User: The target is the flagellar FliJ protein from Enterococcus.

Target sequence: MDKELFGLRMKVEETEEELNELKKSVGEIPFAYEACQKAINQQKEIWERVLHFSKGTDSERQVYQKLEALEDKQRKFTRAFSMADEEIEKELADRKARYERAEQLFEKGRREVLDENNV

Starting antibody Fv: VH: QVQLKESGPGLVAPSQSLSITCTVSGFSLTSYAVHWVRQPPGKGLEWLGMMSSSGSTYYNSALKSRLSISKDNSKSQVFLKMNSLQTDDTAMYYCASGTERSDSHLDYWGQGTSVTVSS VL: DIVMTQSPSSLAMSVGQKVTMNCKSSQSLRFILNLFSALAWYQQKPGQSPKLLIYFGFLRNSGVPDRFIGSGSGTDFTLTISSVEAEDLADYFCQQNLNNVFTFGGGTKVEIK

Modelled complex:
């Protein structure tokens, strides 16, 4: 009885810790996104300045190609972050469900112990 | 440890210009954004503008024609200038910063400096 | 510009009660992921500077008690205090930070009976 209830409590703590670790990792994603966007925007600013000085020269087309490549990189980067959204939501939901199930089983076991003691 | 402190004139006559200095410590102005926010007595918060970590400036669109934000990285100072003051510019003026990782929210706040515009 | 509207303008609650306040934006604050919004919540106690509570819509800032819960998405957001304490007497402001031009809501004053 005590060993079983202790095991159920340990499962609650384990699943809660797993959920909290994922939440912590998920909380880093917006910062990673902002860092990458800042880096791409800084490169775009550099090439836009180069474009200003390359207008009417033989290099102008190559500078436009660099800017287009940066726009494409930005779209691909944004798409990669957006595609992760569904997978992250699924994993959060799965870990939350495991925690809630463990908590339900612990509470049921605790109530059963209380009922037996009140006999 | 991150600190911000505002220093301003206290009392200003109508139609004159306001100049406020935010002195920062515990971080570099090349790594952190600094924002300006004001609060009229008994009223809510109004965002005025920011100096981003990359050195770009952004302004409240309704006030943009009267505002100028600049910085001196070597002195760890950010400057707010507002022209053509009127009595409804009376407020507490705060500087606040994000973190090294994000310009997007205001993690650290100064204590504010009171500015009264009176005829 | 993105307009931020908070409701109610004030409320009064007894210690231990659940407090709910709302913030609505004039356009979506959806960040790159549906989980995140370009939305922060601040607490300002009487005579003090504002303090960041919640960022990206639901993430609690360091040192913020678990009773403060940010939720919502798109244009509709909620700050909940699950069991209010006397020290929670303050004004609460939402703020959008989508596109480097920031806007605060008008605030909600929370009083403790």
């Amino acid at each position: 009885m005590d060993k079983e209830l202790f095991g159920l409590r340990m499962k609650v703590e384990e699943t809660e810790e797993e959920l909290n670790e994922l939440k912590k990792s998920v909380g880093e994603i917006p910062f990673a996104y902002e860092a990458c966007q800042k880096a791409i925007n800084q490169q775009k600013e550099i090439w836009e300045r180069v474009l200003h000085f390359s207008k009417g020269t033989d290099s102008e087309r190559q500078v436009y190609q660099k800017l287009e490549a940066l726009e494409d990189k930005q779209r691909k980067f944004t798409r990669a972050f957006s595609m992760a959204d569904e997978e992250i939501e699924k994993e959060l939901a799965d870990r939350k469900a495991r925690y809630e199930r463990a908590e339900q089983l612990f509470e049921k076991g605790r109530r059963e112990v209380l009922d037996e003691n009140n006999v | 440890q991150v600190q911000l402190k505002e220093s301003g004139p206290g009392l200003v006559a109508p139609s004159q210009s306001l100049s406020i200095t935010c002195t920062v410590s515990g971080f570099s102005l090349t790594s952190y954004a600094v924002h300006w926010v004001r609060q009229p007595p008994g009223k809510g918060l109004e965002w005025l503008g920011m100096m981003s970590s990359s050195g770009s400036t952004y302004y409240n669109s309704a006030l943009k024609s009267r505002l100028s934000i600049s910085k001196d990285n070597s002195k760890s100072q950010v400057f707010l200038k507002m022209n053509s003051l009127q009595t409804d510019d009376t407020a507490m003026y705060y500087c606040a910063s994000g973190t090294e990782r994000s310009d997007s929210h205001l993690d650290y706040w100064g204590q504010g400096t009171s500015v009264t515009v009176s005829s | 510009d993105i307009v931020m509207t908070q409701s109610p303008s004030s409320l009064a609650m007894s210690v231990g009660q659940k407090v709910t306040m709302n913030c609505k934006s004039s356009q979506s604050l959806r960040f790159i992921l549906n989980l995140f919004s370009a939305l922060a919540w601040y607490q300002q106690k009487p005579g003090q500077s504002p303090k960041l509570l919640i960022y990206f819509g639901f993430l609690r800032n360091s040192g913020v008690p678990d009773r403060f819960i940010g939720s919502g998405s798109g244009t509709d957001f909620t700050l909940t205090i699950s069991s209010v304490e006397a020290e929670d007497l303050a004004d609460y402001f939402c703020q959008q930070n989508l596109n480097n031009v920031f806007t605060f809501g008008g605030g909600t004053k929370v009083e403790i009976k």

Model: Every structure and outcome here comes from computation, with nothing measured in an assay.

User: Numbering each chain sequentially, do heavy-chain (HC) S53Y and light-chain (LC) I32N, L33R and L35M strengthen binding over the starting baseline?

Model: No, predicted binding weakens. In the baseline, HC S53 hydrogen-bonds to the target's K38, LC I32 rests against its Y33 and F81, and LC L33 against its I29 and D85. Polar replacements may suit that largely hydrophobic patch poorly, but the mutant cannot be placed reliably, so the cause is uncertain.

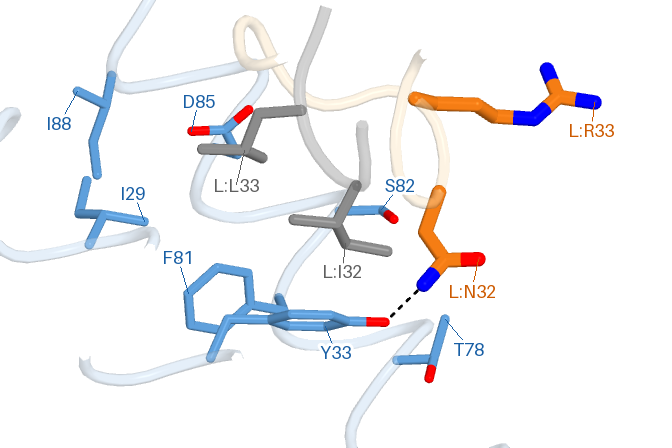
LC I32N and L33R near I29, Y33, F81 and D85, with old side chains gray, new ones orange and target residues blue. Throughout, dashed lines are the polar contacts of just the one model drawn; the text goes by what most predictions agree on, which may be fewer bonds.

User: Is HC S102A with LC N34S an upgrade or a downgrade?

Model: A predicted upgrade, and it becomes the baseline. In CDR-H3, HC A102 trades a hydrogen bond to target E34 for packing against it. In CDR-L1, LC S34 keeps both hydrogen bonds to target D85 and adds one to E89, suggesting that a small hydroxyl fits between these acids. Either mutation could be responsible.

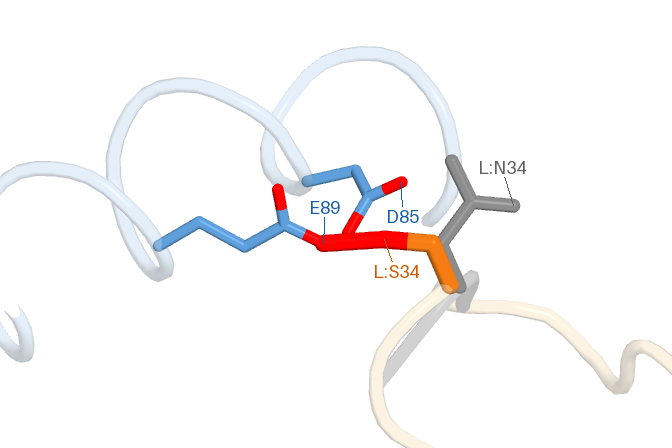
LC N34S beside target D85 and E89.

User: Will HC S53E and S54T let the binder engage more strongly?

Model: No, less strongly in the prediction. In CDR-H2, HC T54 swaps packing on target Q42 for a hydrogen bond to E45, while HC E53, like the serine, only grazes K38 and Q42. HC S31 and E100 lose their backbone hydrogen bonds to target K38, which may outweigh the gain.

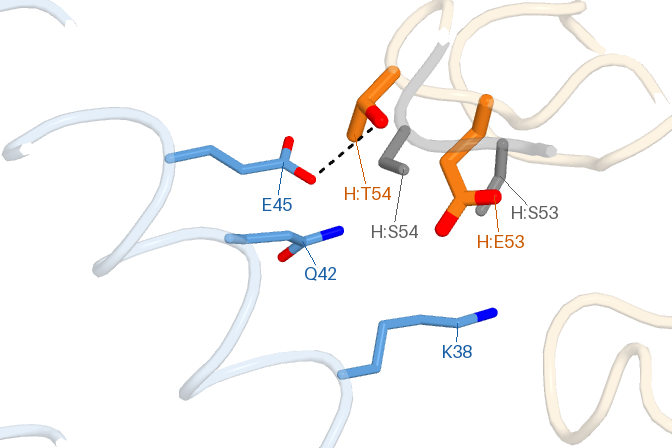
HC S53E and S54T near target K38, Q42 and E45, with the old binder overlaid on the new pose.

User: Do LC L35R and N61H make the association less stable?

Model: Yes, it is predicted to be far less stable. LC L35 only brushes target V26, D85, E89 and L92, and LC N61 has no lasting contact. Those contacts don't explain the drop, and the mutant yields no dependable structure.

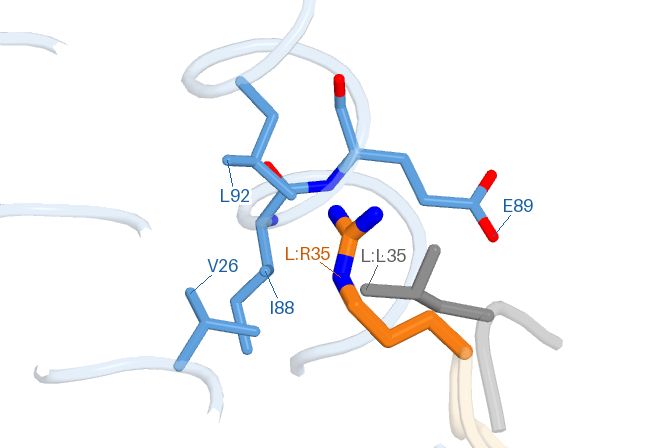
LC L35R near target V26, I88, E89 and L92, overlaid on the baseline's pose.

User: Do HC S53E and E100G with LC I32L and L33K bring stronger binding?

Model: No, modelled binding weakens sharply, and the pose is uncertain. Glycine could loosen CDR-H3 where the HC E100 backbone bonds to target K38. Lysine also puts a charge at LC 33 beside target I29, as arginine did earlier, though neither is tested alone.

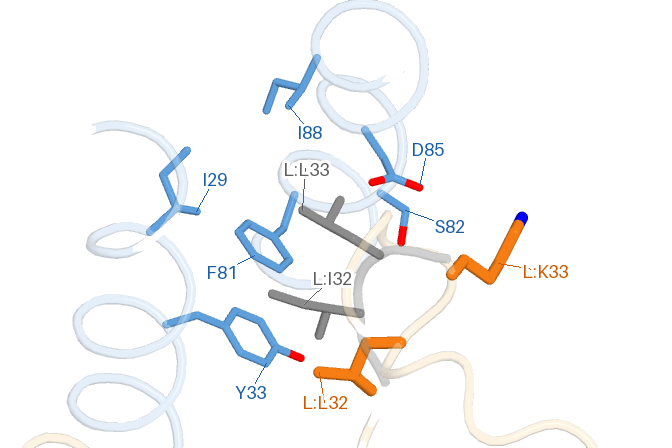
LC I32L and L33K near target I29, Y33, F81 and D85.

User: How do HC S53E, S54T and D103P with LC I32T compare?

Model: They are a predicted upgrade, and all four carry forward. HC E53 now forms a salt bridge with target K38 and hydrogen-bonds to Q42. HC T54 bonds to target E45 and, through the backbone, R49, while HC S52 and Y58 also reach E45. HC P103 gives up aspartate's salt bridge to target K38 but packs against E34 and K38.

LC T32 retains isoleucine's packing on target Y33 and F81, adds T78 and S82, and hydrogen-bonds to Y33. Threonine offers both a methyl and a hydroxyl, which seems to suit this partly polar surface. Since the CDR-H2 pair lost on its own, the gain appears to need HC D103P, LC I32T or both.

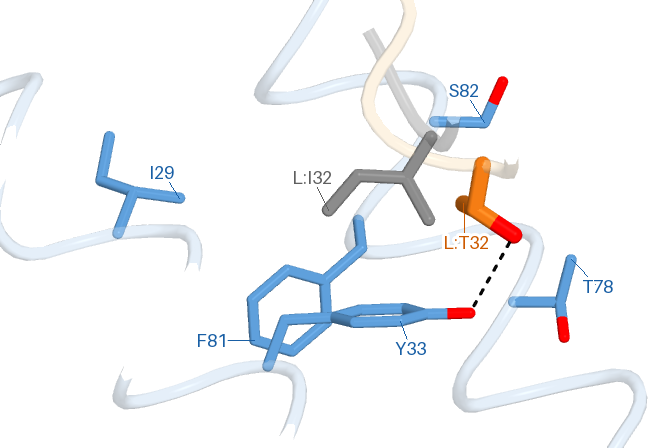
LC I32T among target I29, Y33, T78, F81 and S82.

User: Will HC G55S, Y58W and R101S with LC L59Y engage the target more strongly?

Model: No, far less strongly by prediction, with no trustworthy pose. Serine cannot keep HC R101's salt bridge to target E28. Larger rings may also disturb HC Y58's bond to target E45 and LC L59's fit against G27 and F31. HC G55 only skims target R49.

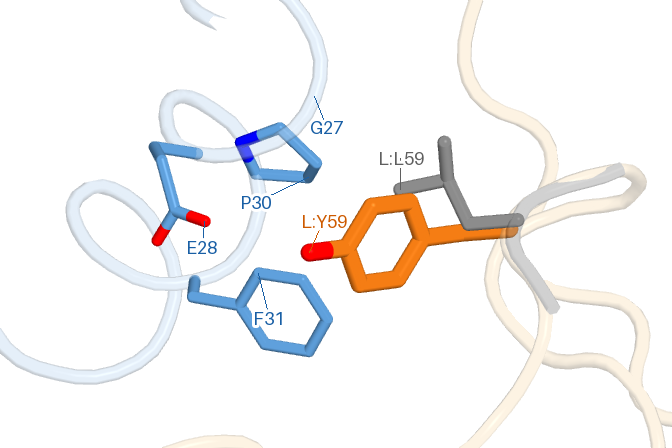
LC L59Y near target G27, E28, P30 and F31, overlaid on the baseline's pose.

User: Do HC S31T and T54K destabilize the complex?

Model: Yes, computed stability falls steeply, and no clear binding mode emerges. HC S31 makes a backbone bond to target K38, and HC T54 nestles among Q42, E45 and R49. A long lysine might crowd that site or repel R49, though the added branch at HC 31 could also matter.

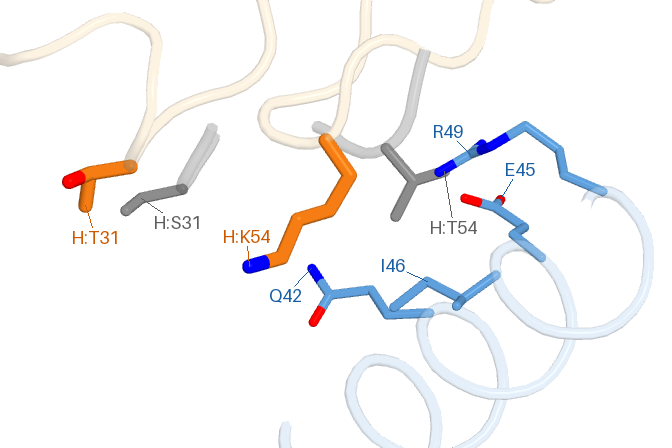
HC T54K and S31T, with target Q42, E45, I46 and R49.

User: Do HC Y58L and E100D give stronger binding?

Model: No, binding is expected to weaken. HC D100 gains a salt bridge to target K38, but HC E53 loses its own, so the lysine may simply change partners. Leucine cannot make HC Y58's hydrogen bond to target E45. HC S52's bond to E45 and HC T54's packing on Q42 also disappear.

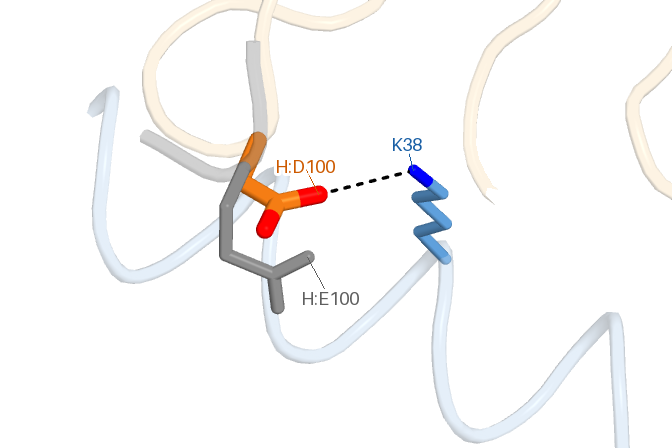
HC E100D beside target K38.

User: Is HC Y58W with LC F36L an upgrade or a downgrade?

Model: A large predicted downgrade, without a reliable structure. Tryptophan lacks the hydroxyl that HC Y58 offers target E45, and leucine may cover target V26 and P30 less well than the LC F36 ring. Their effects cannot be separated.

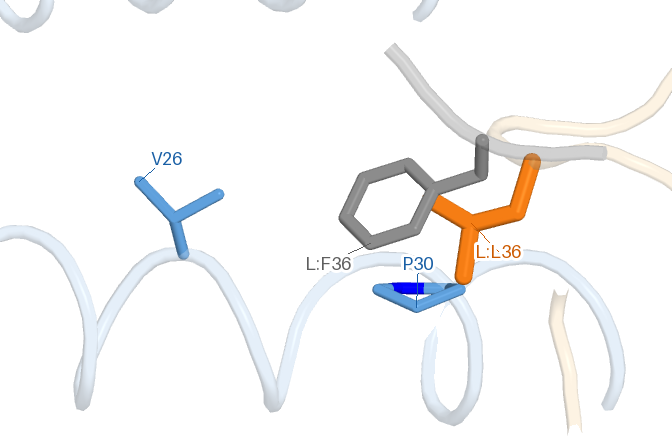
LC F36L near target V26 and P30, overlaid on the baseline's pose.

User: Will HC P103S and LC L59T tighten engagement?

Model: No, modelled engagement is much weaker, and the placement is unresolved. HC P103 lies against target E34 and K38, and LC L59 against G27 and F31. Both replacements offer less nonpolar surface, and losing proline may make CDR-H3 more flexible.

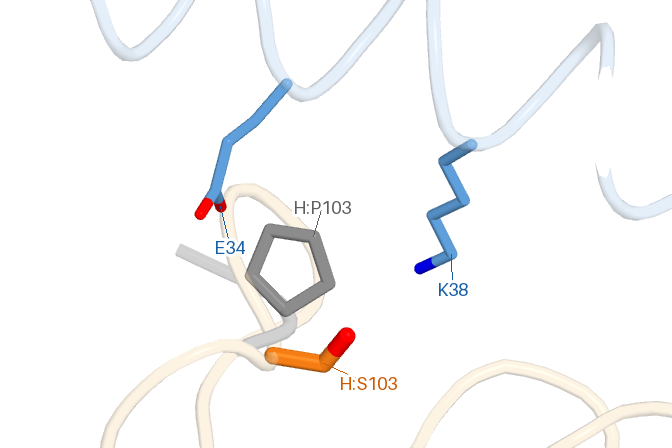
HC P103S near target E34 and K38.

User: Do HC A102S and P103S with LC T32I and S34P make the association less stable?

Model: Yes, far less stable in the prediction, which settles on no pose. The HC serines replace nonpolar residues that touch target F31, E34 and K38. LC I32 cannot make threonine's hydrogen bond to target Y33, and proline at LC 34 has neither a hydroxyl nor a backbone NH to offer D85. Any of these could contribute.

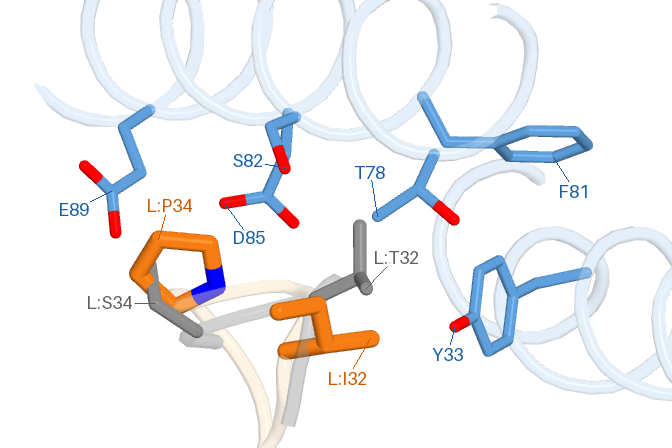
LC T32I and S34P near target Y33, F81, D85 and E89.

User: Do LC L35R and A38K bring about stronger binding?

Model: Yes, stronger binding is predicted, and both join the baseline. LC L35 packed against target I88 and E89, whereas arginine lies along E89 and L92 and forms a salt bridge with E89. LC K38 pairs with target E34, where alanine made no stable contact. Positive charges plausibly complement these acids. LC L35R lost earlier alongside LC N61H on an older baseline, so its context seems to matter.

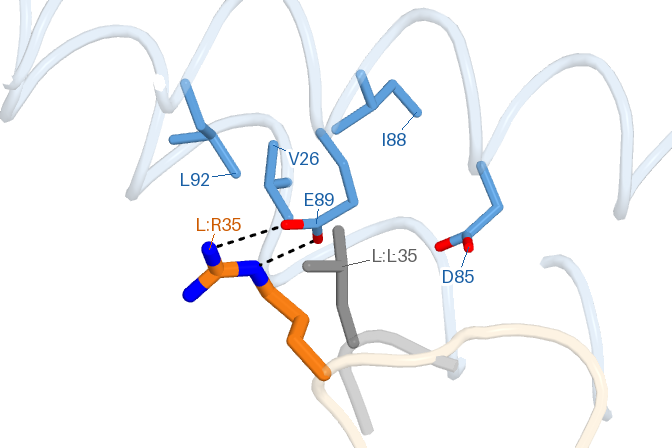
LC L35R near target D85, I88, E89 and L92.

User: Are LC F31L and Y55F an upgrade or a downgrade?

Model: A computed downgrade. LC 31 still touches target Y33, framework position LC 55 still touches target F31, and LC L33 even gains contact with F81. The contacts leave this loss unexplained.

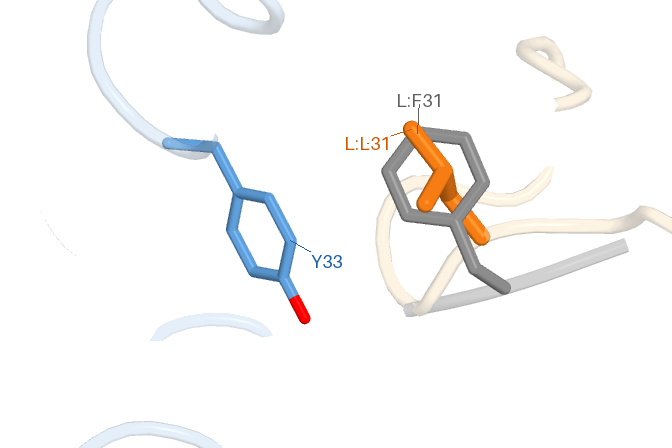
LC F31L beside target Y33.

User: Will HC Y58F and LC R35I let the binder hold on more strongly?

Model: No, the predicted hold is weaker. Without the hydroxyl, HC F58 leaves target E45, as do HC S52 and S56. LC I35 packs against target I88 and E89 but cannot form the salt bridge. Each mutation removes a polar partner for a target glutamate, which probably explains the loss.

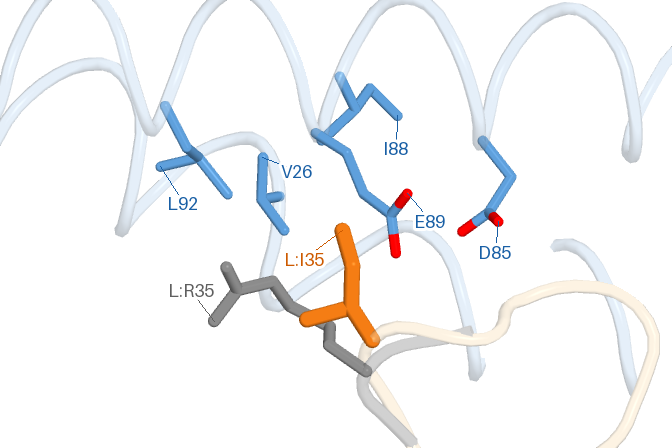
LC R35I near target D85, I88, E89 and L92.

User: Do HC S52K and S104T make the complex less stable?

Model: No, predicted stability is about the same, so the baseline stays. HC K52 turns a hydrogen bond with target E45 into a salt bridge, and HC T104 keeps serine's bond to E34 while adding packing. However, HC S56 and Y58 lose their packing and hydrogen bond, respectively, to target E45, and HC T54 leaves I46. The changes may cancel.

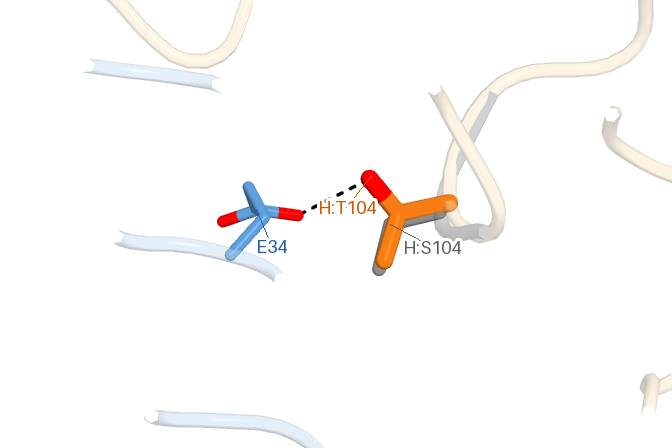
HC S104T beside target E34.

User: Which design is best overall?

Model: The one with HC S53E, S54T, S102A and D103P plus LC I32T, N34S, L35R and A38K. It has a confidently modelled interface and is predicted to bind far better than the start.

Final sequence: VH: QVQLKESGPGLVAPSQSLSITCTVSGFSLTSYAVHWVRQPPGKGLEWLGMMSETGSTYYNSALKSRLSISKDNSKSQVFLKMNSLQTDDTAMYYCASGTERAPSHLDYWGQGTSVTVSS VL: DIVMTQSPSSLAMSVGQKVTMNCKSSQSLRFTLSRFSKLAWYQQKPGQSPKLLIYFGFLRNSGVPDRFIGSGSGTDFTLTISSVEAEDLADYFCQQNLNNVFTFGGGTKVEIK

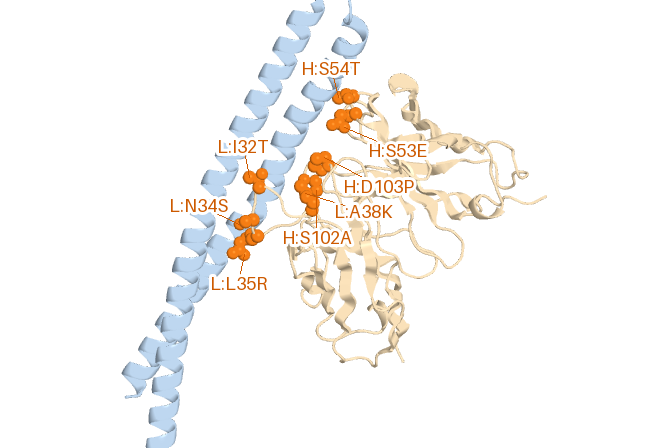
The final complex, with the target pale blue, the binder pale orange and side chains that differ from the start as orange spheres.

User: What does this target want from a binder?

Model: The predictions favor a nonpolar center with polar partners around it, though the grouped mutations leave individual contributions uncertain. Hydrophobic or aromatic residues at LC 31, 33, 36, 55, 56 and 59, with HC A102, cover the target's helical surface from V26 to Y33. LC T32 adds a hydrogen bond there, and HC P103 rests on target K38.

The target's acids favor positive charges or hydroxyls: HC R101 for E28, LC K38 and HC S104 for E34, LC S34 for D85, and LC R35 for E89. In CDR-H2, HC S52, T54 and Y58 supply hydroxyls around target E45, while HC E53 bonds to Q42.

The predictions argue against combinations that put a charge at LC 33, shrink the central hydrophobic residues, place lysine at HC 54, or replace HC Y58 or P103. A new salt bridge is not enough in itself, especially when neighboring contacts are lost.